# Fitting an antibody to a CBS domain protein

How does a binder grip a surface where charges, hydrocarbon side chains and exposed backbone lie side by side? Charges and backbone groups need partners to replace the water they lose, while nonpolar patches need a matching shape. This is the problem posed by our site, which spans loops, strands and helices of a CBS domain-containing protein from Nitrospinaceae.

The target sequence: MFEKLKAIKVSTVMTQPVVCSSADTSARDILEKLNSSGFSGMPICEENIVLGIVSEKDIMQLLLQGKSLSSTFASEFMTRDVITADQNCYMLSVVKSFIDNQILRLPITDQGKLVGIITRHDLLKFILDATPEFSLVP

The starting antibody Fv: VH: EVQLVQSGAEVKKPGESLKISCKGSGYSFKYFYIGWVRQMPGKGLEWMGIIYPGDSDTRYSPSFQGQVTISADKSISTAYLQWSSLKASDTAMYYCARVINTDKMLAFWGQGTLVTVSS VL: DIQMTQSPSSLSASVGDRVTITCRASQSINFYLNWYQQKPGKAPKLLIYAAFSLFSGVPSRFSGSGSGTDFTLTISSLQPEDFATYYCQQGLTYPLTFGQGTKVEVK

Structure prediction before any mutation:
């Protein structure tokens, strides 16, 4: 298992294409994109470079603050301390990032530019498929 | 083309104030962190701090906290490094850089500003 | 704070030589390790990020390796323009910290 994790690049496991929004996209438009895509979070980019991430929780917090979703923009409330991984990182490093940062999704970048995403679900599915003890035919 | 152009060299005396600048062009200045790095003569690189120009959220290295002020004016795409009272030990080259925050990499650098503080 | 220690502090090499520079972190930094090149009188240039990824425009003779605490920058065949000082820098957590530098000099 650990030897496979050291040898497989995240670029071969990640989901493409990935949806992102610009820093000047309204919270309302982001919510619409999240609902239509089924994702609970979305990267925010400028020049395709990842600047931050917006989650459904972040939008719910705007409502608690009494803010208008149509006039509050991603740059105003996005999480800028985003955990990402470079597309050439190996899966072992990705697993460590998920555990160490307790995250649900990890944007994958190339020179800071968004190229993919991997969710905790995708990671666990990869581990399940790669682990012989979960196979009916070992 | 992403460019960072710093203000010119400075010759100062101990106790004087100084504000040096870093002007960004070719990109959306307010959305990208600017970092400052000191290099003392013949020495290595030292990270001083960063600023997010969009809201001026600023973080300092502990070694520089209270020693300098980092600020930005996003309306003119300019970041600043400022001393209220220079010391001879502030003699150094000072660089600004555009930071890609996800990797915390200093991807684009200004040309540097030499600050000389002597009696 | 995470201390970064480079080895050697300086080395002498000839054009065509394979050059290896090491960098050690005082605690695990996973893959958050960047390498810079600096020539006298010039600003540093980013060479490698995320331990082994080449930044745009960097020649393929440069490579990085390592994870956790031990990292290596390799120049496979040294060129005249590669005589410079090289710095590692951890990007895991603030404060960002640099190694002390490795000067690569002409033999």
């Amino acid at each position: 298992m650990f030897e496979k994790l050291k040898a497989i690049k995240v670029s071969t496991v990640m989901t493409q294409p990935v949806v992102c929004s610009s820093a000047d996209t309204s919270a309302r438009d982001i919510l619409e994109k999240l609902n239509s895509s089924g994702f609970s979070g979305m990267p925010i980019c400028e020049e395709n470079i990842v600047l931050g991430i917006v989650s459904e929780k972040d939008i719910m917090q705007l409502l608690l603050q009494g803010k208008s979703l149509s006039s509050t923009f991603a740059s105003e409330f996005m999480t800028r301390d985003v955990i990402t991984a470079d597309q050439n990182c190996y899966m072992l490093s990705v697993v460590k990032s998920f555990i160490d940062n307790q995250i649900l999704r990890l944007p994958i970048t190339d020179q800071g530019k968004l190229v993919g995403i991997i969710t905790r679900h995708d990671l666990l599915k990869f581990i399940l498929d790669a682990t012989p003890e979960f196979s009916l035919v070992p | 083309e992403v460019q960072l152009v710093q203000s010119g060299a400075e010759v100062k005396k101990p106790g004087e104030s100084l504000k040096i600048s870093c002007k960004g062009s070719g990109y959306s200045f307010k959305y990208f962190y600017i970092g400052w790095v000191r290099q003392m003569p013949g020495k290595g690189l030292e990270w001083m701090g960063i600023i997010y120009p969009g809201d001026s959220d600023t973080r300092y290295s502990p070694s520089f906290q209270g020693q300098v002020t980092i600020s930005a004016d996003k309306s003119i795409s300019t970041a600043y490094l400022q001393w209220s009272s220079l010391k001879a030990s502030d003699t150094a080259m000072y660089y600004c850089a555009r930071v890609i925050n996800t990797d915390k990499m200093l991807a684009f650098w200004g040309q540097g500003t030499l600050v000389t503080v002597s009696s | 704070d995470i201390q970064m220690t480079q080895s050697p502090s300086s080395l002498s090499a000839s054009v065509g030589d394979r050059v290896t520079i090491t960098c050690r972190a005082s605690q695990s930094i996973n893959f958050y390790l960047n390498w810079y090149q600096q020539k006298p009188g010039k600003a540093p240039k980013l060479l490698i990020y995320a331990a082994f990824s080449l930044f745009s425009g960097v020649p393929s003779r440069f490579s990085g390796s390592g994870s956790g605490t031990d990292f290596t920058l390799t120049i496979s065949s040294l060129q005249p323009e590669d005589f410079a000082t090289y710095y590692c820098q951890q990007g895991l957590t603030y404060p960002l910290t640099f190694g002390q530098g490795t000067k690569v000099e002409v033999k």

All structures and binding effects here come from prediction, and none from experiment. Numbering runs sequentially along each chain, without an antibody scheme. Antibody residues are marked heavy or light, and unmarked residues belong to the target. Each step adds mutations to the template, the best design so far.

## Heavy M105R and light N30S

What happens when heavy M105R in CDR-H3 joins light N30S in CDR-L1? Predicted affinity falls, and the starting design remains the template.

Heavy M105 rests against Q111, whereas arginine only grazes G112. Light N30 hydrogen-bonds to the side chain and backbone of helical S93, but serine keeps no stable contact, probably for lack of reach. Either loss could contribute.

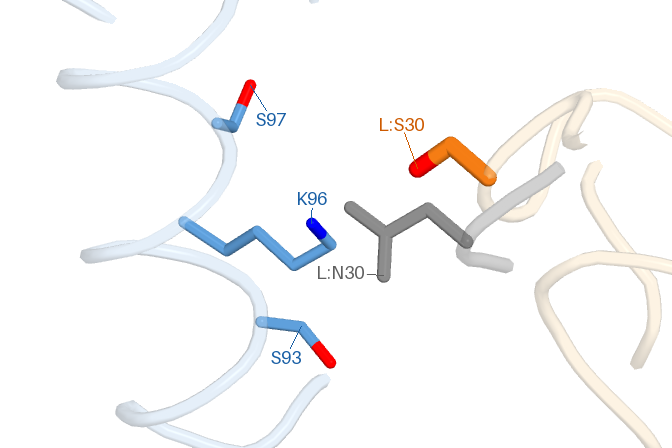
Light N30S near target S93, K96 and S97, with the old side chain gray, the new one orange and target residues blue. Only one of the repeated predictions is pictured each time, with dashes for its possible hydrogen bonds; the discussion ignores those that don't recur across predictions.

## Heavy F32Y/Y52F and light F31M

How do heavy F32Y/Y52F and light F31M fare? The set is predicted to be neutral, so the template stays.

In CDR-H1, heavy Y32 keeps the phenylalanine's packing on I49 and L51 and hydrogen-bonds to the E46 backbone, though contact with E47 goes. In CDR-H2, heavy F52 lies against R80 as tyrosine does, suggesting that the hydroxyl is dispensable. Light M31 still covers A85 and C89 but leaves S93.

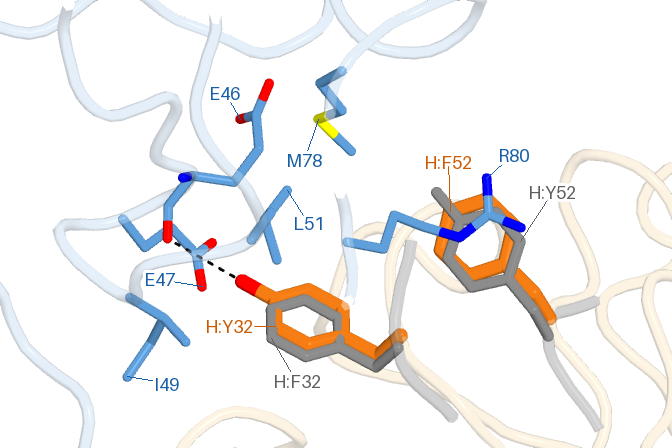
Heavy F32Y/Y52F with target E46, E47, I49, L51 and R80.

## Heavy F32N/Y52D

What if those heavy positions take F32N/Y52D? Computed binding goes down sharply, and the pair is dropped.

The complex cannot be placed reliably, so we can only reason from the old contacts. Asparagine is a poor cover for nonpolar I49 and L51. Aspartate complements the charge of R80, but removes its aromatic neighbor and adds an acid near heavy D55 and D57, which already form salt bridges with it.

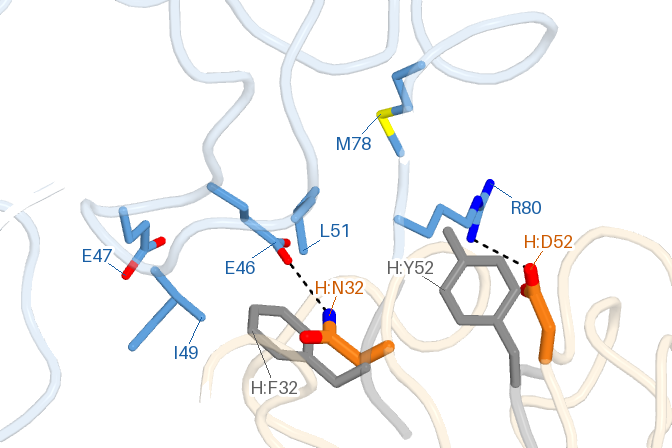
Heavy F32N/Y52D with target E46, I49, L51 and R80.

## Heavy N101H and light Y49I

What follows from heavy N101H in CDR-H3 with light Y49I in the framework? The pair comes out ahead in the prediction and becomes the template.

Heavy N101 hydrogen-bonds to the R80 backbone, while histidine packs against that residue. Light I49 keeps contact with Q111 but gives up the tyrosine's hydrogen bonds to D86 and the Q111 backbone. Meanwhile heavy T102 reaches V82 and heavy D103 bonds to T84. A better-seated CDR-H3 may outweigh the lost bonds, though neither mutation is tested alone.

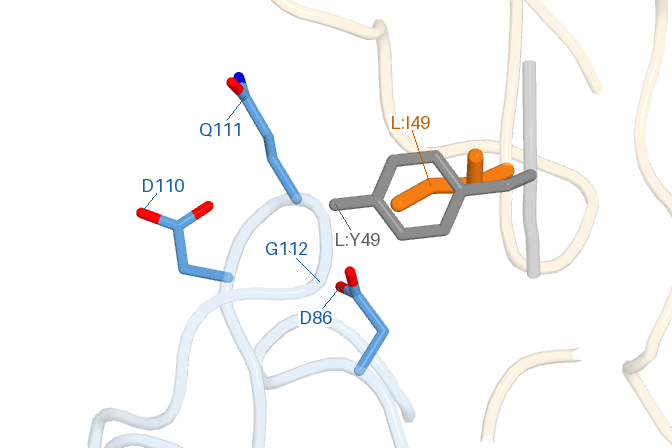
Light Y49I beside target D86, Q111 and G112.

## Heavy T102I and light I49V/F55L

Where do heavy T102I and light I49V/F55L take us? The predicted effect is negative, and the template is unchanged.

Heavy I102 meets the same V50, V82 and T84 as threonine, so its extra hydrocarbon finds no new partner. Light L55 preserves contact with Q111, but the shorter light V49 leaves it and only brushes D86. Light S56 also loses its backbone bond to Q111, suggesting a looser hold on that loop.

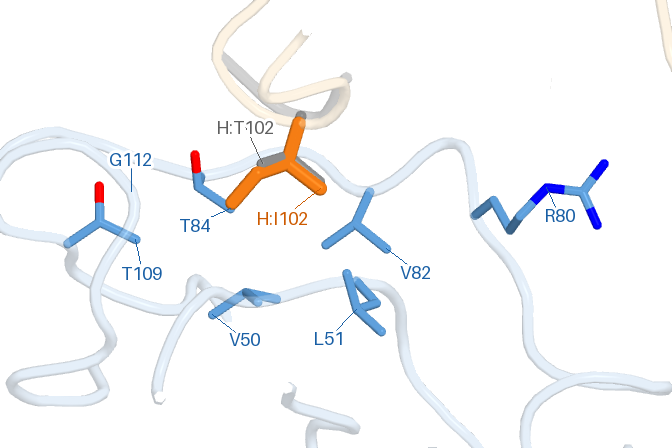
Heavy T102I among target V50, V82 and T84.

## Heavy Y33L/R98K

What about heavy Y33L/R98K? Predicted affinity falls steeply, so both are set aside.

No dependable binding arrangement emerges. In the template, heavy Y33 hydrogen-bonds to R80, which a leucine side chain cannot do. Heavy R98, at the base of CDR-H3, forms a salt bridge with E47. Lysine keeps the charge but may miss the geometry of arginine's broad guanidinium group.

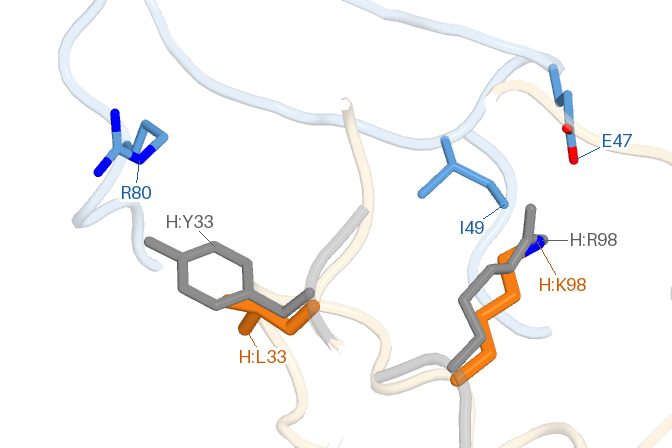
Heavy Y33L/R98K, overlaid on the template's pose, with target E47, I49 and R80.

## Heavy F32M/D103A and light F52S

How does the design respond to heavy F32M/D103A and light F52S? Computed binding goes up, and all three enter the template.

Heavy M32 keeps the nonpolar contacts with I49 and L51 while releasing acidic E46 and E47. Heavy A103 gives up a hydrogen bond to T84, and light S52 loses the phenylalanine's packing on N88 and C89. Yet heavy H101 now packs against L51 and bonds to its backbone, and heavy T102 reaches I83. The smaller side chains may together let CDR-H3 settle in.

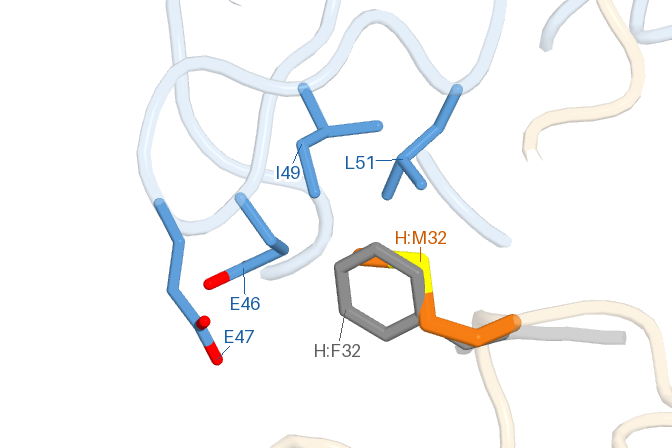
Heavy F32M beside target E46, E47, I49 and L51.

## Heavy R98M and light F31L/S56D

What comes of heavy R98M with light F31L/S56D? The combination is predicted to be strongly deleterious and is discarded.

Heavy R98 now only skims E47 and I49, and methionine has no lasting contact. Light L31 retains C89 but loses A85 and S93, while light D56 lacks the serine's backbone bond to Q111. Heavy H101 also leaves L51, so arginine may help shape CDR-H3, although the other mutations cloud that inference.

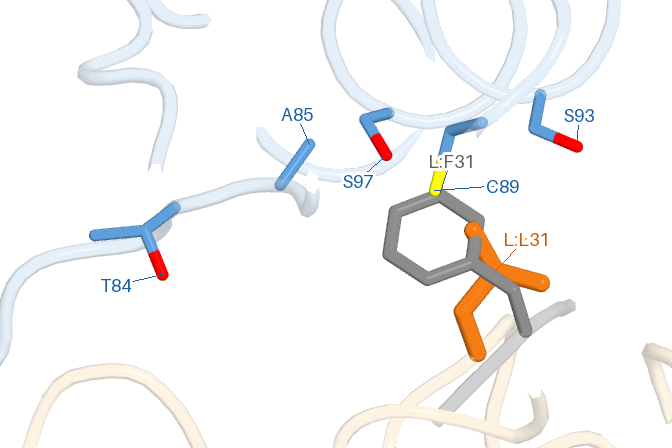
Light F31L near target A85, C89 and S93.

## Heavy D57E/A107D

Does heavy D57E/A107D shift the balance? Predicted affinity holds about level, and we keep the template.

Glutamate preserves the salt bridge from heavy 57 to R80, so this position seems to accept either length of acid. Heavy 107, in CDR-H3, has no persistent target contact as alanine or aspartate.

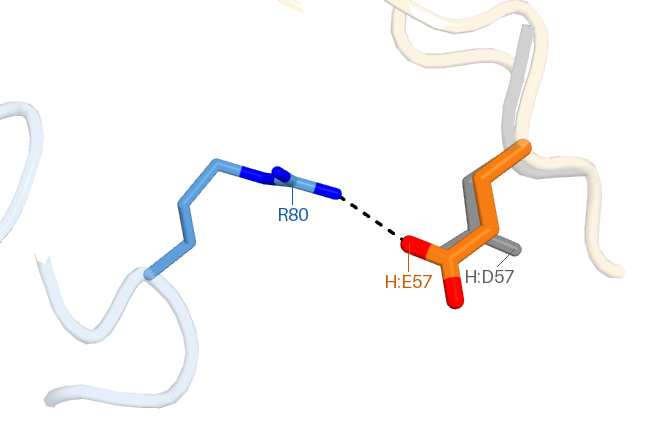
Heavy D57E beside target R80.

## Heavy Y52K and light Y32W/S56T

What do heavy Y52K and light Y32W/S56T do together? They come out far behind in the prediction and go no further.

The modelled placement is too uncertain to yield contacts. Lysine would replace the ring against R80 with a repelling charge. Tryptophan adds bulk where light Y32 just brushes I83, T84 and S97, and threonine adds a branch where the backbone of light S56 bonds to Q111.

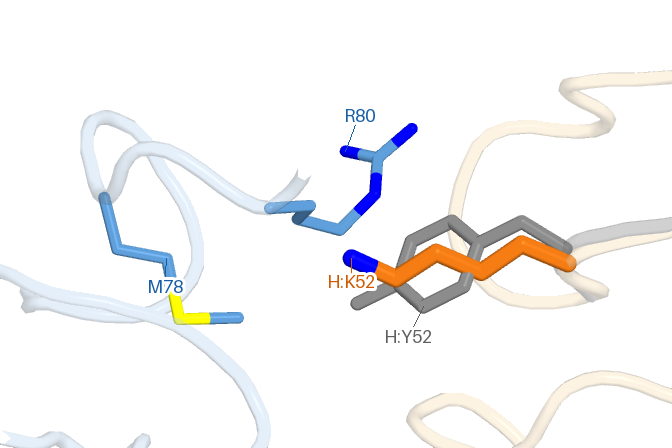
Heavy Y52K, superimposed on the template's pose, near target M78 and R80.

## Heavy D55Y and light S53Y

How does the interface take heavy D55Y with light S53Y? The predicted effect is strongly negative, leaving the template as it is.

The antibody finds no trustworthy position on the target. Tyrosine cannot reproduce the salt bridge from heavy D55 to R80. In CDR-L2, light S53 hydrogen-bonds to D86 and N88, and a tyrosine hydroxyl would probably overshoot both.

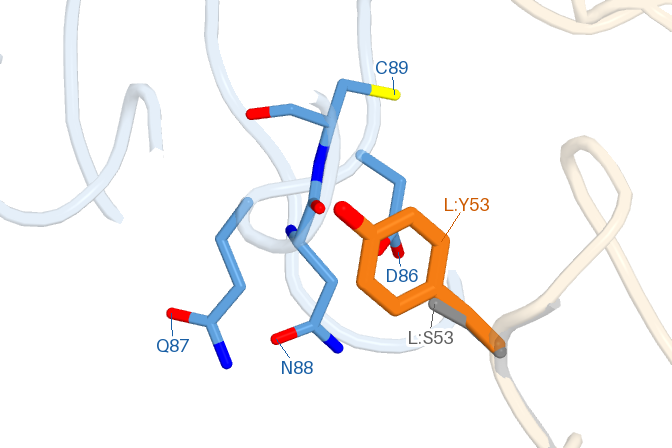
Light S53Y, placed in the template's pose, with target D86 and N88.

## Heavy Y33F and light A50D

What is the effect of heavy Y33F with light A50D? Computed binding drops a long way, and neither is retained.

Heavy F33 touches R80 but lacks the hydroxyl to bond with it. Light A50 lies against D86, and aspartate there adds contact with A85 and a bond to the D86 backbone, but probably pays for bringing two acids together. Heavy H101 also shifts from its backbone partners L51 and R80 toward T84, T109 and G112.

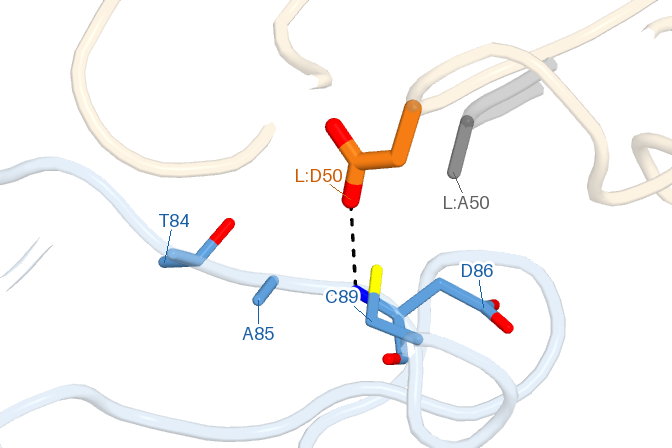
Light A50D beside target A85 and D86.

## Heavy I100F and light I49V

Where does heavy I100F with light I49V leave us? Predicted affinity falls markedly, so the template stands.

Phenylalanine turns the glancing contact of heavy I100 with target I49 into real packing, but light V49 loses Q111. Heavy Y33 also loses its bond to R80, and heavy H101 takes over V50 and V82 from heavy T102. The ring may be displacing its neighbors, though valine may carry part of the cost.

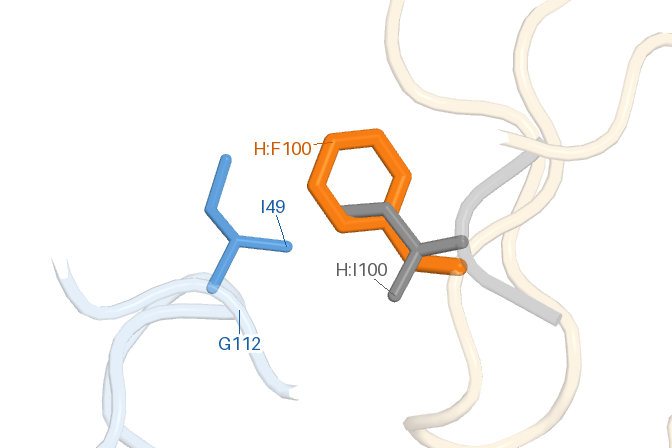
Heavy I100F near target I49 and G112.

## Heavy A107D and light F31A

What happens when heavy A107D is paired with light F31A? The pair is predicted to be beneficial and joins the template.

Heavy D107 again makes no stable contact. Light F31 packs on A85, C89 and S93, whereas alanine only grazes the last two. CDR-H3 rearranges: heavy H101 meets V82, and heavy T102 trades V50, V82 and I83 for packing on D86 and a backbone bond to T84.

The earlier neutral set containing heavy A107D hints at a role for light F31A without isolating it. The direct contacts do not explain the gain.

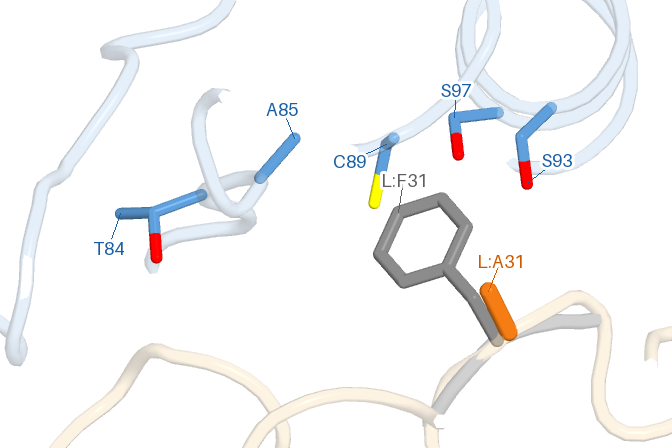
Light F31A near target A85, C89 and S93.

## Heavy H101I and light I49Y

How do heavy H101I and light I49Y compare with the template? They are predicted to be severely deleterious and are not adopted.

There is no credible complex to inspect. Heavy H101 bonds to the backbones of L51 and R80 while packing on L51 and V82, and isoleucine could supply only the packing. The starting tyrosine at light 49 may also no longer fit the rearranged interface.

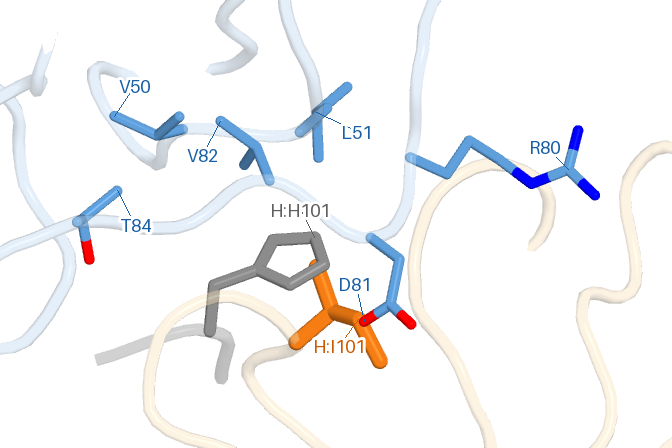
Heavy H101I among target L51, R80 and V82.

## Heavy Y33G and light N30H

What results from heavy Y33G with light N30H? Computed binding goes down, and the template is kept.

Glycine removes the bond from heavy 33 to R80, and heavy H101 loses its own to the R80 backbone. Light H30 exchanges the asparagine's bonds to S93 and S97 for packing on K96, S97 and D100, with a bond to D100. New links from heavy S28 to E47 and heavy R59 to D81 apparently do not compensate.

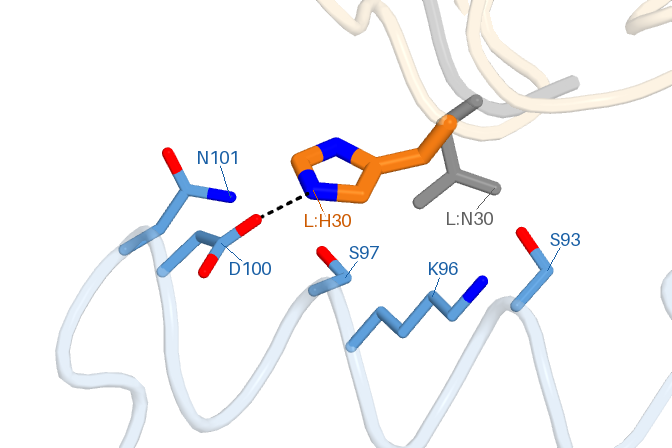
Light N30H with target S93, K96, S97 and D100.

## Heavy R98E and light S53H

What does heavy R98E with light S53H produce? The variant lands well behind in the prediction, by a large margin, and is left out.

Its position on the target is unresolved. Heavy R98 now only brushes target I49, but glutamate would reverse its charge near acidic E47. Histidine at light 53 may be too bulky to reproduce serine's bonds to D86 and N88.

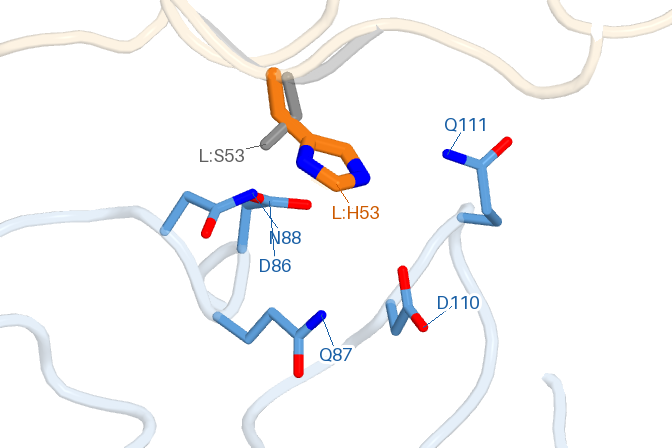
Light S53H, overlaid on the template's pose, near target D86, N88 and Q111.

## What this target wants from a binder

The best design carries heavy F32M/N101H/D103A/A107D and light F31A/Y49I/F52S. Its interface is modelled with confidence, and its predicted binding is far better than that of the starting design.

Its sequence: VH: EVQLVQSGAEVKKPGESLKISCKGSGYSFKYMYIGWVRQMPGKGLEWMGIIYPGDSDTRYSPSFQGQVTISADKSISTAYLQWSSLKASDTAMYYCARVIHTAKMLDFWGQGTLVTVSS VL: DIQMTQSPSSLSASVGDRVTITCRASQSINAYLNWYQQKPGKAPKLLIIAASSLFSGVPSRFSGSGSGTDFTLTISSLQPEDFATYYCQQGLTYPLTFGQGTKVEVK

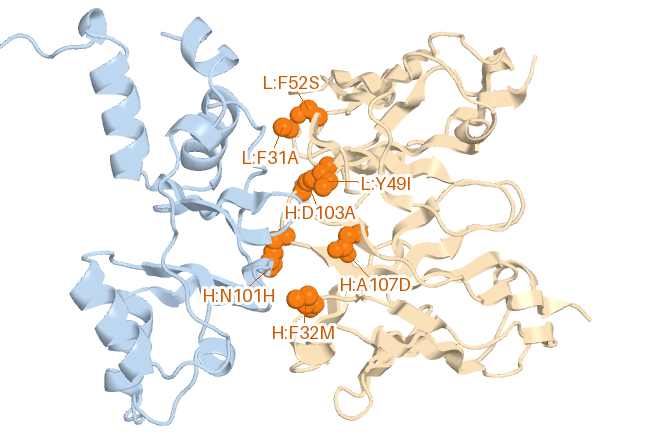
The final complex, with the target pale blue, the binder pale orange and side chains that differ from the start as orange spheres.

The predictions favor surrounding R80 with acids at heavy 55 and 57, an aromatic ring at heavy 52 and a hydrogen-bonding tyrosine at heavy 33. Target I49 and L51 suit nonpolar partners, here heavy M32 and I100, with heavy Y31 packing on L51 and bonding to D24. At the center, heavy H101 combines packing with bonds to the target backbone, and heavy T102 bonds to T84 and T109.

On the light chain, the predictions favor compact polar side chains: N30 for target S93 and S97, and S53 for target D86 and N88. Light Y32 also bonds to S97, while Q111 is held by light I49 and the backbones of light L54 and S56. Small residues at light 31 and 52 and heavy 103 accompany the predicted gains, so more direct contact is not always better.

They argue against a charge at heavy 52, an acid facing D86, bulk at light 53, valine at light 49, and replacing heavy Y33, R98 or H101. Because every step combines mutations, each preference for a single position remains an inference.